# A minibinder against tRNA-(Ms[2]io[6]A)-hydroxylase

This site on tRNA-(Ms[2]io[6]A)-hydroxylase poses a problem of mixed chemistry: its largely helical surface sets aliphatic and aromatic side chains among arginines and glutamates. A 75-residue minibinder has to cover the hydrocarbon without stranding the polar groups. All structures and binding outcomes here are computed, not measured.

Target sequence: MSLLYRYVDQPFLLSKMSQLAREELLHFEQVVALMESRGVAYQHLTASRYAEGLRRHLRSNDPERLIDVLIIGALIEARSCERFACLIPYLDEELAKFYRTLVKSEGRHFEDYLLLARQQTQNSIDERIAFCSA

Starting binder, the first baseline: MSEFSPFSLPEFPNEIAGEIGDLEFRIIAEIVIKKIKTLEELDKFLKVVKKFGDDDSENSKNILKKLEKLKKKLQ

Predicted structure:
């Protein structure tokens, strides 16, 4: 994991980010299983233009860079919540139930990313969140 | 300063969450398209795809093309 090379002196950050990564991979595995059961073709990952746009805000040096990475993570989770909530009315009951659960966990991930970002500074990050969201 | 190593890969697993989310969205959109039966449903779903799709990506263009085909069929 790239974070293991960069933030080795923050075991709480590393532990929490590892937990978040594991949960994302588990969710993806569950989605793949559901799609296989429905005969939907698996597709290759492609670059996310939303995430690419957010990454343009990354500052170059720590601790500012780490704060930006964590804010961007929170914004990606928030967009995921909004997207899947909008899809739920169109889904059959099995998928709707799965995505309602996923939306709840994405909301917790959003909060976790913001908590981690706030822990990196004594200053408010609210203006930075607004800047990255614009 | 040299940032090629941290910058050339996802810095955190969550950075690929955007890419995973886009893939999930595209796959689920394919499932939804198969279930659309009316122009009203199509128009509502088209707004969702335009809001959250990557408009310039090959995948977004493919989804929009399928919706345009379906729109002609339902008219």
């Amino acid at each position: 994991m790239s974070l293991l090379y960069r933030y080795v002196d923050q075991p709480f950050l590393l532990s929490k980010m590892s937990q978040l990564a594991r949960e994302e991979l588990l969710h993806f595995e569950q989605v793949v299983a559901l799609m296989e059961s429905r005969g939907v073709a698996y597709q290759h990952l492609t670059a996310s233009r939303y995430a690419e746009g957010l990454r343009r805000h990354l500052r170059s040096n720590d601790p500012e860079r780490l704060i930006d990475v964590l804010i961007i993570g929170a914004l990606i989770e928030a967009r995921s919540c909004e997207r899947f909530a909008c899809l739920i009315p169109y889904l059959d009951e099995e998928l709707a139930k799965f995505y309602r659960t996923l939306v709840k966990s994405e909301g917790r991930h959003f909060e976790d990313y913001l908590l981690l970002a706030r822990q990196q500074t004594q200053n408010s990050i609210d203006e930075r969140i607004a800047f990255c969201s614009a | 300063m040299s940032e090629f190593s941290p910058f050339s890969l996802p810095e955190f697993p969550n950075e690929i969450a955007g890419e995973i989310g886009d893939l999930e969205f595209r796959i689920i959109a394919e499932i939804v398209i198969k279930k659309i039966k009316t122009l009203e449903e199509l128009d509502k779903f088209l707004k969702v795809v335009k809001k959250f799709g990557d408009d310039d990506s090959e995948n977004s263009k493919n989804i929009l093309k399928k919706l345009e085909k379906l729109k002609k069929k339902l008219q």

Each candidate applies binder swaps to the baseline, the best design so far.

## Contacts along both binder helices

The first candidate is p.Leu9Ala + p.Pro13Ala + p.Lys35Gln + p.Phe45Ala. Binder Leu9 rests on target Ser2, Pro13 on target Ala21, and Phe45 on target Leu87 and Tyr90, while Lys35 grazes the target near Asp92. Predicted affinity falls. The pose shifts, and although Gln35 hydrogen-bonds to target Asp92, the alanines hardly reach the target. Lost hydrophobic coverage is a plausible cause.

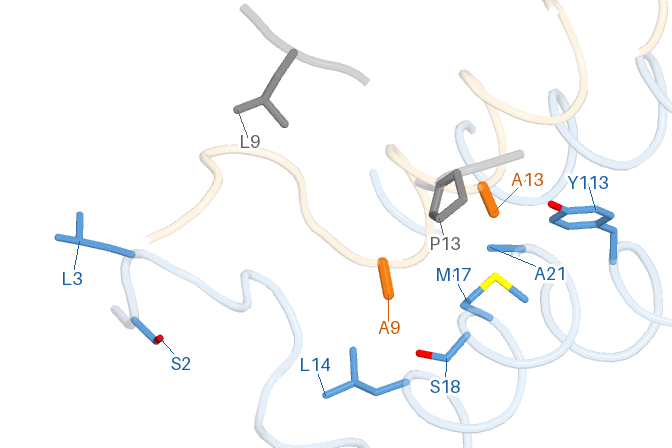
The p.Pro13Ala and p.Leu9Ala swaps near target Ser2, Met17 and Ala21, with old side chains gray, new ones orange and target residues blue. Throughout, dashed lines are the polar contacts of just the one model drawn; the discussion ignores those that don't recur across predictions.

Next, p.Phe25Tyr adds a hydroxyl to a ring lying against target Arg83 and Leu87. This ranks worse. The tyrosine keeps the arginine contact but loses the leucine, suggesting that a polar tip fits poorly here.

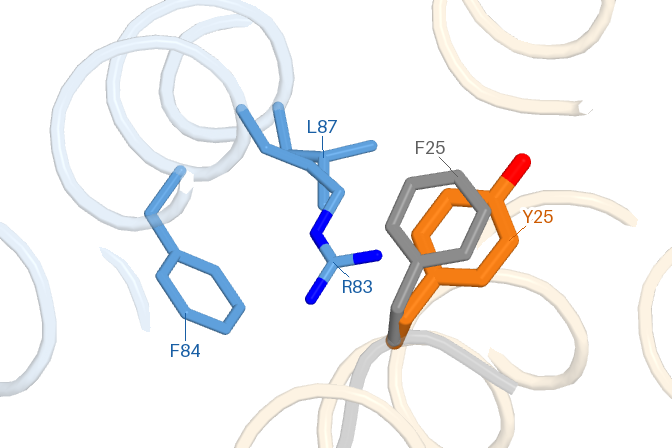
The p.Phe25Tyr swap beside target Arg83, Phe84 and Leu87.

In p.Pro6Gln + p.Glu11Ile + p.Asp22Tyr + p.Phe52Asp, only binder Pro6 lacks a steady partner. Glu11 pairs with target Arg65, Asp22 with target Arg79 and Arg83, and Phe52 covers target Glu82, Arg83 and Cys86. The candidate scores below the baseline. No reliable pose emerges, so removing salt bridges and placing an acid near target Glu82 are only suspected causes.

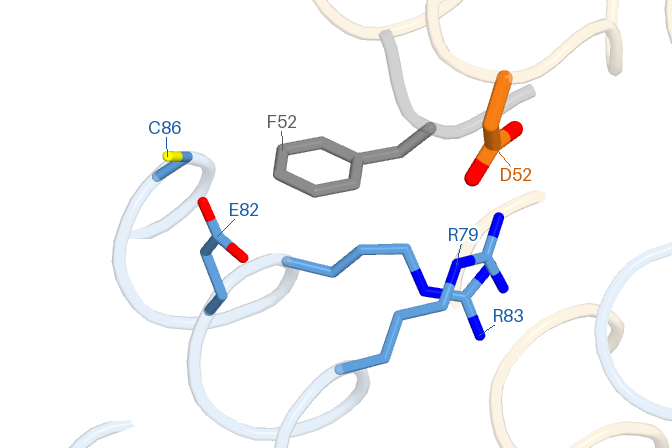
The p.Phe52Asp swap, laid onto the earlier pose, with target Arg79, Glu82, Arg83 and Cys86.

## The patch around target Val31 and Phe84

The combination p.Glu3Lys + p.Glu15Asp + p.Glu24Val + p.Ile28Gln follows. Binder Glu3 has no stable contact, Glu15's backbone bonds to target Arg55, Glu24 meets target Val31 and Phe84, and Ile28 sits against target Leu87, Leu91 and Tyr99. Predicted affinity drops. In a shifted pose, Val24 reaches target Tyr99, Asp15 disengages and Gln28 keeps only target Leu91. An amide may suit that greasy patch poorly, though no swap is isolated.

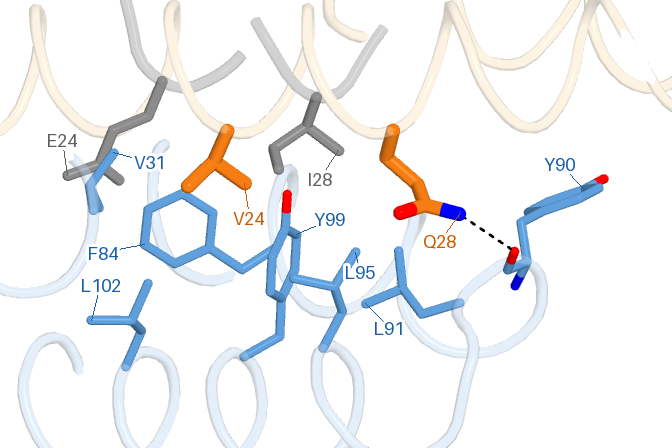
The p.Glu24Val and p.Ile28Gln swaps among target Val31, Phe84, Leu91 and Tyr99.

On its own, p.Glu24Leu removes the binder's charge beside target Val31 and Phe84. It ranks worse. Leucine keeps both neighbors and adds target Tyr99 and Leu102, so packing does not explain the result. The carboxylate may supply something hydrocarbon cannot.

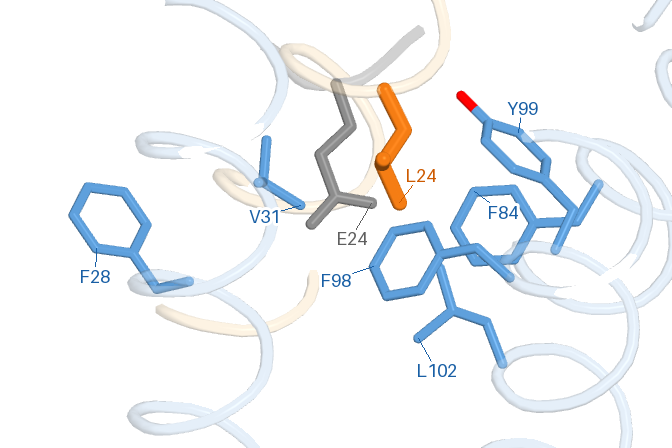
The p.Glu24Leu swap with target Val31, Phe84, Tyr99 and Leu102.

## The start and middle of binder helix 1

With p.Leu9Ile + p.Phe12Tyr + p.Asp22Glu + p.Glu41Asn, the original side chains touch, in order, target Ser2, Val69, the Arg79 and Arg83 pair, and marginally Tyr90. Predicted affinity holds about level. Ile9 moves to target Met1, while Tyr12 and Asn41 find no steady partner. Glu22 preserves both salt bridges, suggesting that either acid can serve.

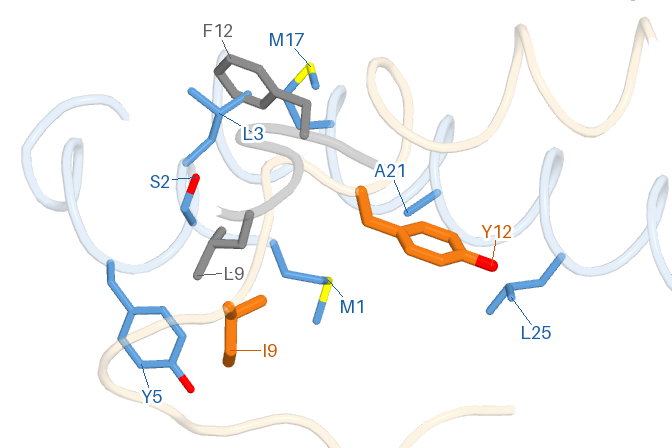
The p.Phe12Tyr and p.Leu9Ile swaps near target Met1, Ser2 and Met17.

Another candidate carries p.Glu3Leu + p.Phe12Ile + p.Asn14Ile + p.Leu23Trp. Binder Glu3 is unengaged, Phe12 contacts target Val69, Asn14 target Tyr113, and Leu23 target Gln43 and Leu45. It ranks about the same. Trp23 spreads onto target Phe28, Val31 and Tyr42, and Ile14 reaches target Val69 and Gly73, while Ile12 loses contact. There seems to be room for bulk at binder position 23, without a net gain in this combination.

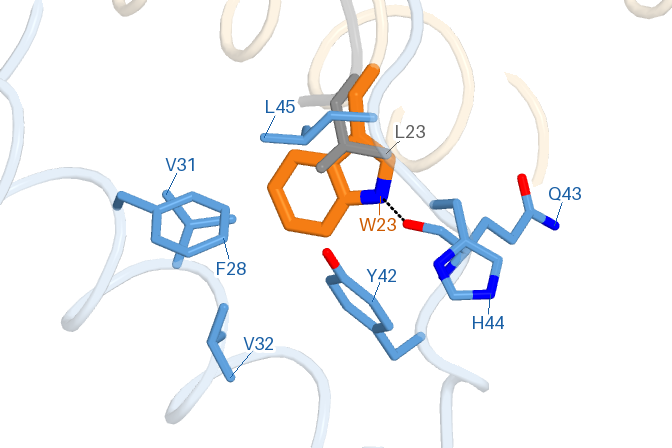
The p.Leu23Trp swap among target Phe28, Val31, Tyr42, Gln43 and Leu45.

In p.Ser5Glu + p.Asn14Pro + p.Glu19Ile + p.Phe25Leu, binder Ser5 starts without a partner and Asn14 lies on target Tyr113. Glu19 forms a salt bridge with target Arg55, and Phe25 covers target Arg83 and Leu87. The result scores below the baseline. The pose moves: Pro14 adds target Gly73 and Ile76, Ile19 trades the bridge for target Leu45, and Leu25 only brushes target Leu87. Losing the ring or the charge could be responsible.

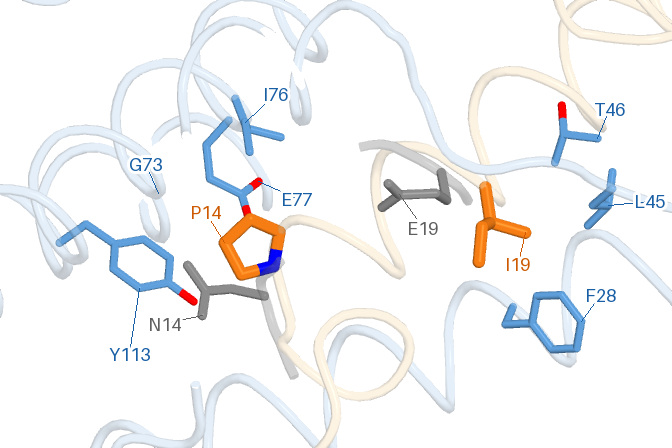
The p.Asn14Pro and p.Glu19Ile swaps with target Leu45, Gly73, Ile76 and Tyr113.

Taken alone, p.Asn14Pro replaces the amide that touches target Tyr113. Predicted affinity rises, and this becomes the baseline. The proline settles against target Val69 and Gly73, where a compact nonpolar ring may fit well while stiffening the binder backbone. The previous candidate's decline therefore probably involves its other swaps.

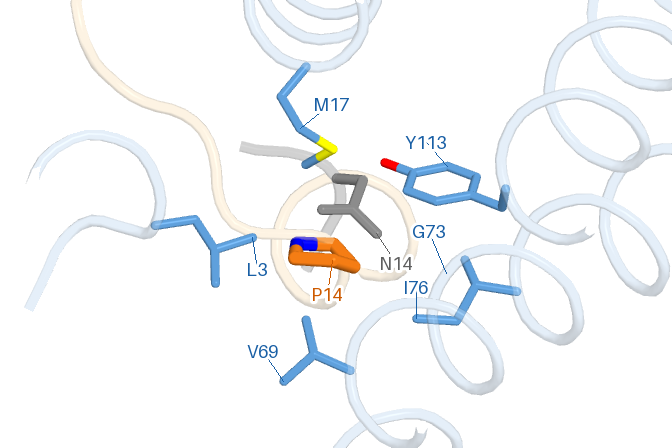
The p.Asn14Pro swap near target Val69, Gly73 and Tyr113.

From there comes p.Pro14Ala + p.Glu19Gln + p.Gly21Gln + p.Leu23Gln. Binder Pro14 touches target Val69 and Gly73, Glu19 now lies along target Thr46 and Ala47, Gly21's backbone bonds to target Arg83, and Leu23 meets target Val31, Gln43 and Leu45. The ranking is essentially unchanged, so the baseline stays. Ala14 retains target Gly73 and Gln19 adds target Leu45. New hydrogen bonds, from Gln21 to target Glu77 and Gln23 to the target Gln43 backbone, may offset lost contacts.

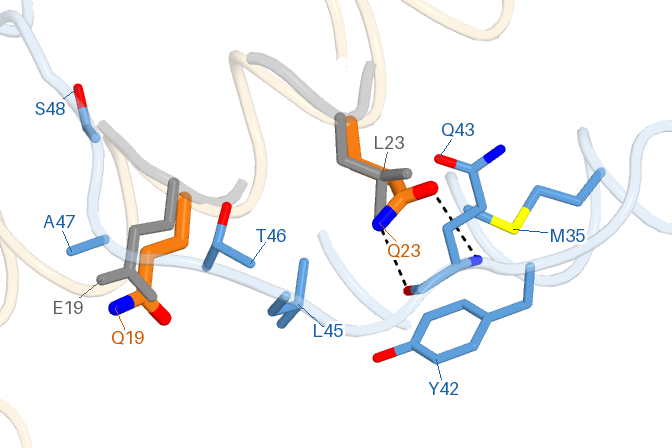
The p.Leu23Gln and p.Glu19Gln swaps along target Gln43, Leu45, Thr46 and Ala47.

## Around target His27 and Phe28

The next set is p.Pro13Val + p.Glu24Leu + p.Phe45Leu + p.Asp56Ile. In this baseline binder Pro13 has no steady contact, and Glu24 hydrogen-bonds to target His27 and Tyr99. Phe45 rests on target Leu87 and Tyr90, and Asp56 on target Arg49. Predicted affinity falls sharply. In a shifted pose Val13 meets target Met17 and Ala21, but Leu45 and Ile56 scarcely touch. Leu24 cannot make the glutamate's side-chain hydrogen bonds, a likely cost given that it also ranks worse alone.

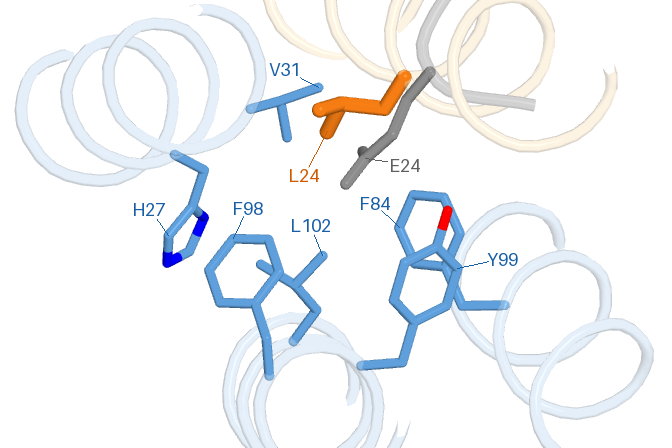
The p.Glu24Leu swap with target His27, Val31, Phe84 and Tyr99.

The single swap p.Ile20Phe enlarges a side chain that leans on target Phe28. It scores far below the baseline. The new ring still meets that residue, but the pose shifts and binder Pro14 leaves target Gly73. The space may be too tight for phenylalanine.

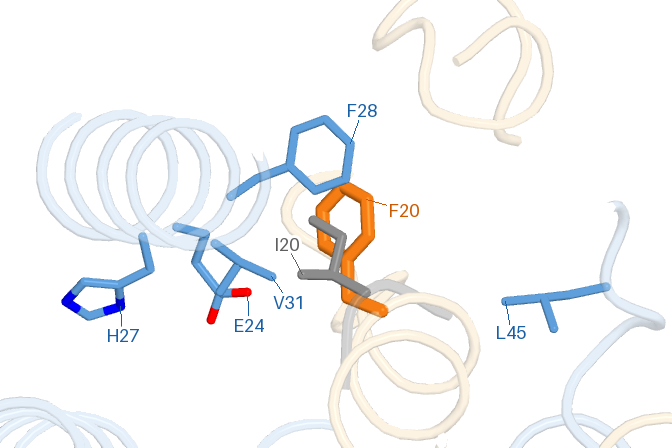
The p.Ile20Phe swap beside target Glu24, Phe28 and Leu45.

In p.Glu24Val + p.Phe45Arg + p.Val48Tyr + p.Lys51Arg, binder Glu24 starts bonded to target His27 and Tyr99. Phe45 and Val48 both contact target Tyr90, and Lys51 pairs with target Glu82. This ranks much worse. Arg51 keeps its bridge, Arg45 stays on target Tyr90, and Tyr48 bonds to the target Arg83 backbone. However, the pose moves and Val24 lacks the glutamate's hydrogen bonds, again a plausible contributor.

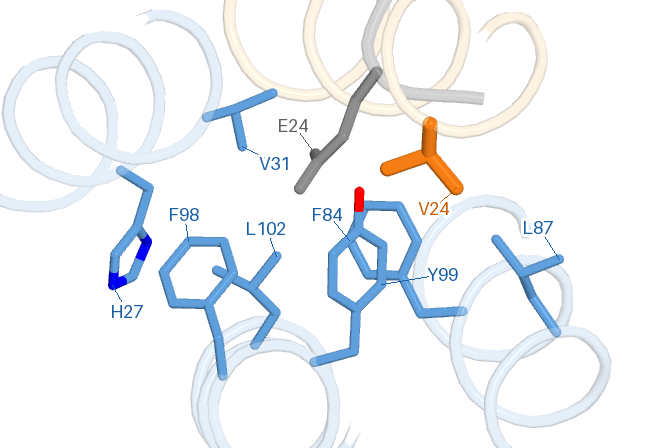
The p.Glu24Val swap among target His27, Phe84, Leu87 and Tyr99.

## The binder's N-terminal loop and helix 1

The swap p.Phe4His alters a loop residue with no lasting target contact. Predicted affinity barely moves, and the baseline stands. His4 reaches target Arg55, apparently too peripheral a contact to matter.

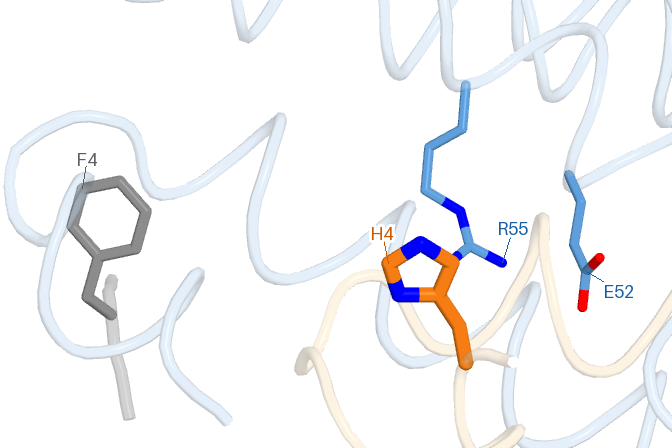
The p.Phe4His swap near target Glu52 and Arg55, with the old binder laid onto the new pose.

In p.Ser5Glu + p.Pro13Val + p.Ile27Phe + p.Ser57Asn, binder Ser5 and Pro13 lack steady partners, Ile27 lies on target Leu34, Met35 and Val40, and Ser57 skims target Arg49. The candidate scores above the baseline and replaces it. As the pose shifts, Val13 engages target Met17, Leu20 and Ala21, and Phe27 extends to target Arg38 and Leu95. Glu5 and Asn57 contribute little contact. Fuller hydrophobic coverage is the likely reason, but no single swap can be credited.

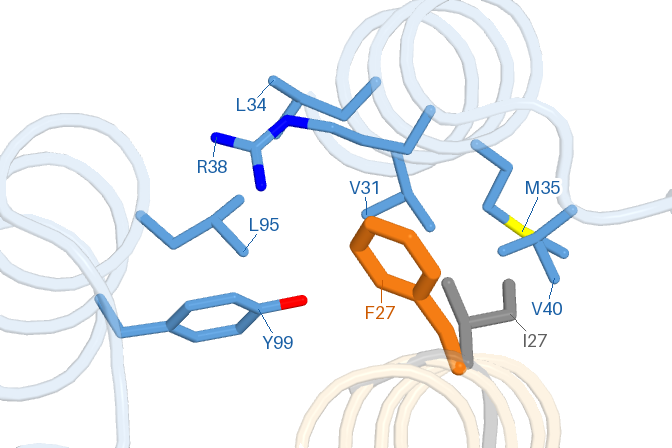
The p.Ile27Phe swap among target Leu34, Met35, Arg38, Val40 and Leu95.

On this baseline, p.Ile20Phe replaces an isoleucine nestled against target Glu24, Phe28 and Leu45. Predicted affinity falls. The ring exchanges target Leu45 for Leu25, and binder Ile28 loses target Phe84. Both backgrounds thus seem to prefer the smaller, branched side chain.

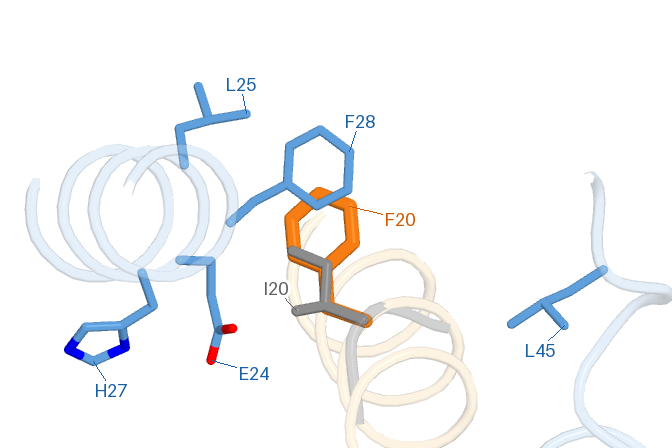
The p.Ile20Phe swap with target Glu24, Leu25, Phe28 and Leu45.

## The whole interface

The best design carries p.Ser5Glu + p.Pro13Val + p.Asn14Pro + p.Ile27Phe + p.Ser57Asn. It ranks far better than the start, with a confidently predicted interface.

Final sequence: MSEFEPFSLPEFVPEIAGEIGDLEFRFIAEIVIKKIKTLEELDKFLKVVKKFGDDDNENSKNILKKLEKLKKKLQ

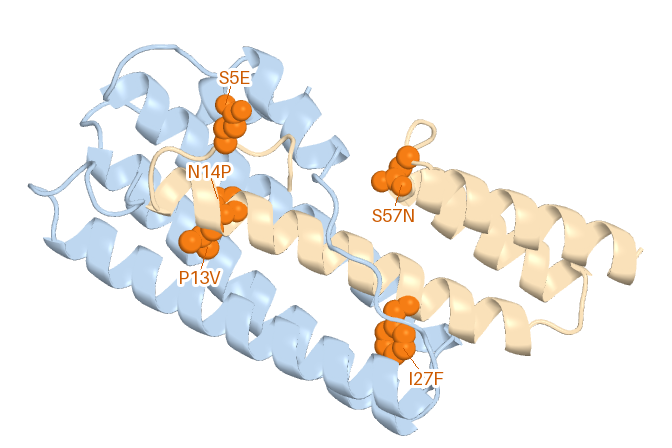
The final complex, with the target pale blue, the binder pale orange and side chains that differ from the start as orange spheres.

The predictions favor an interface carried mainly by binder helix 1. Single swaps support proline at 14 by target Gly73, isoleucine at 20 against target Phe28, and phenylalanine at 25 over target Arg83 and Leu87. They also support glutamate at 24, which is modelled bonding to target His27 and Tyr99 despite its greasy surroundings.

Evidence from combined swaps is less direct. It favors valine at binder position 13, phenylalanine at 27, 45 and 52, isoleucine at 28, and an acid at 22 facing target Arg79 and Arg83. Binder positions 4, 12 and 23 appear tolerant. The predictions argue against an aliphatic residue at 24, phenylalanine at 20 and tyrosine at 25, and against assuming that extra packing alone improves a design.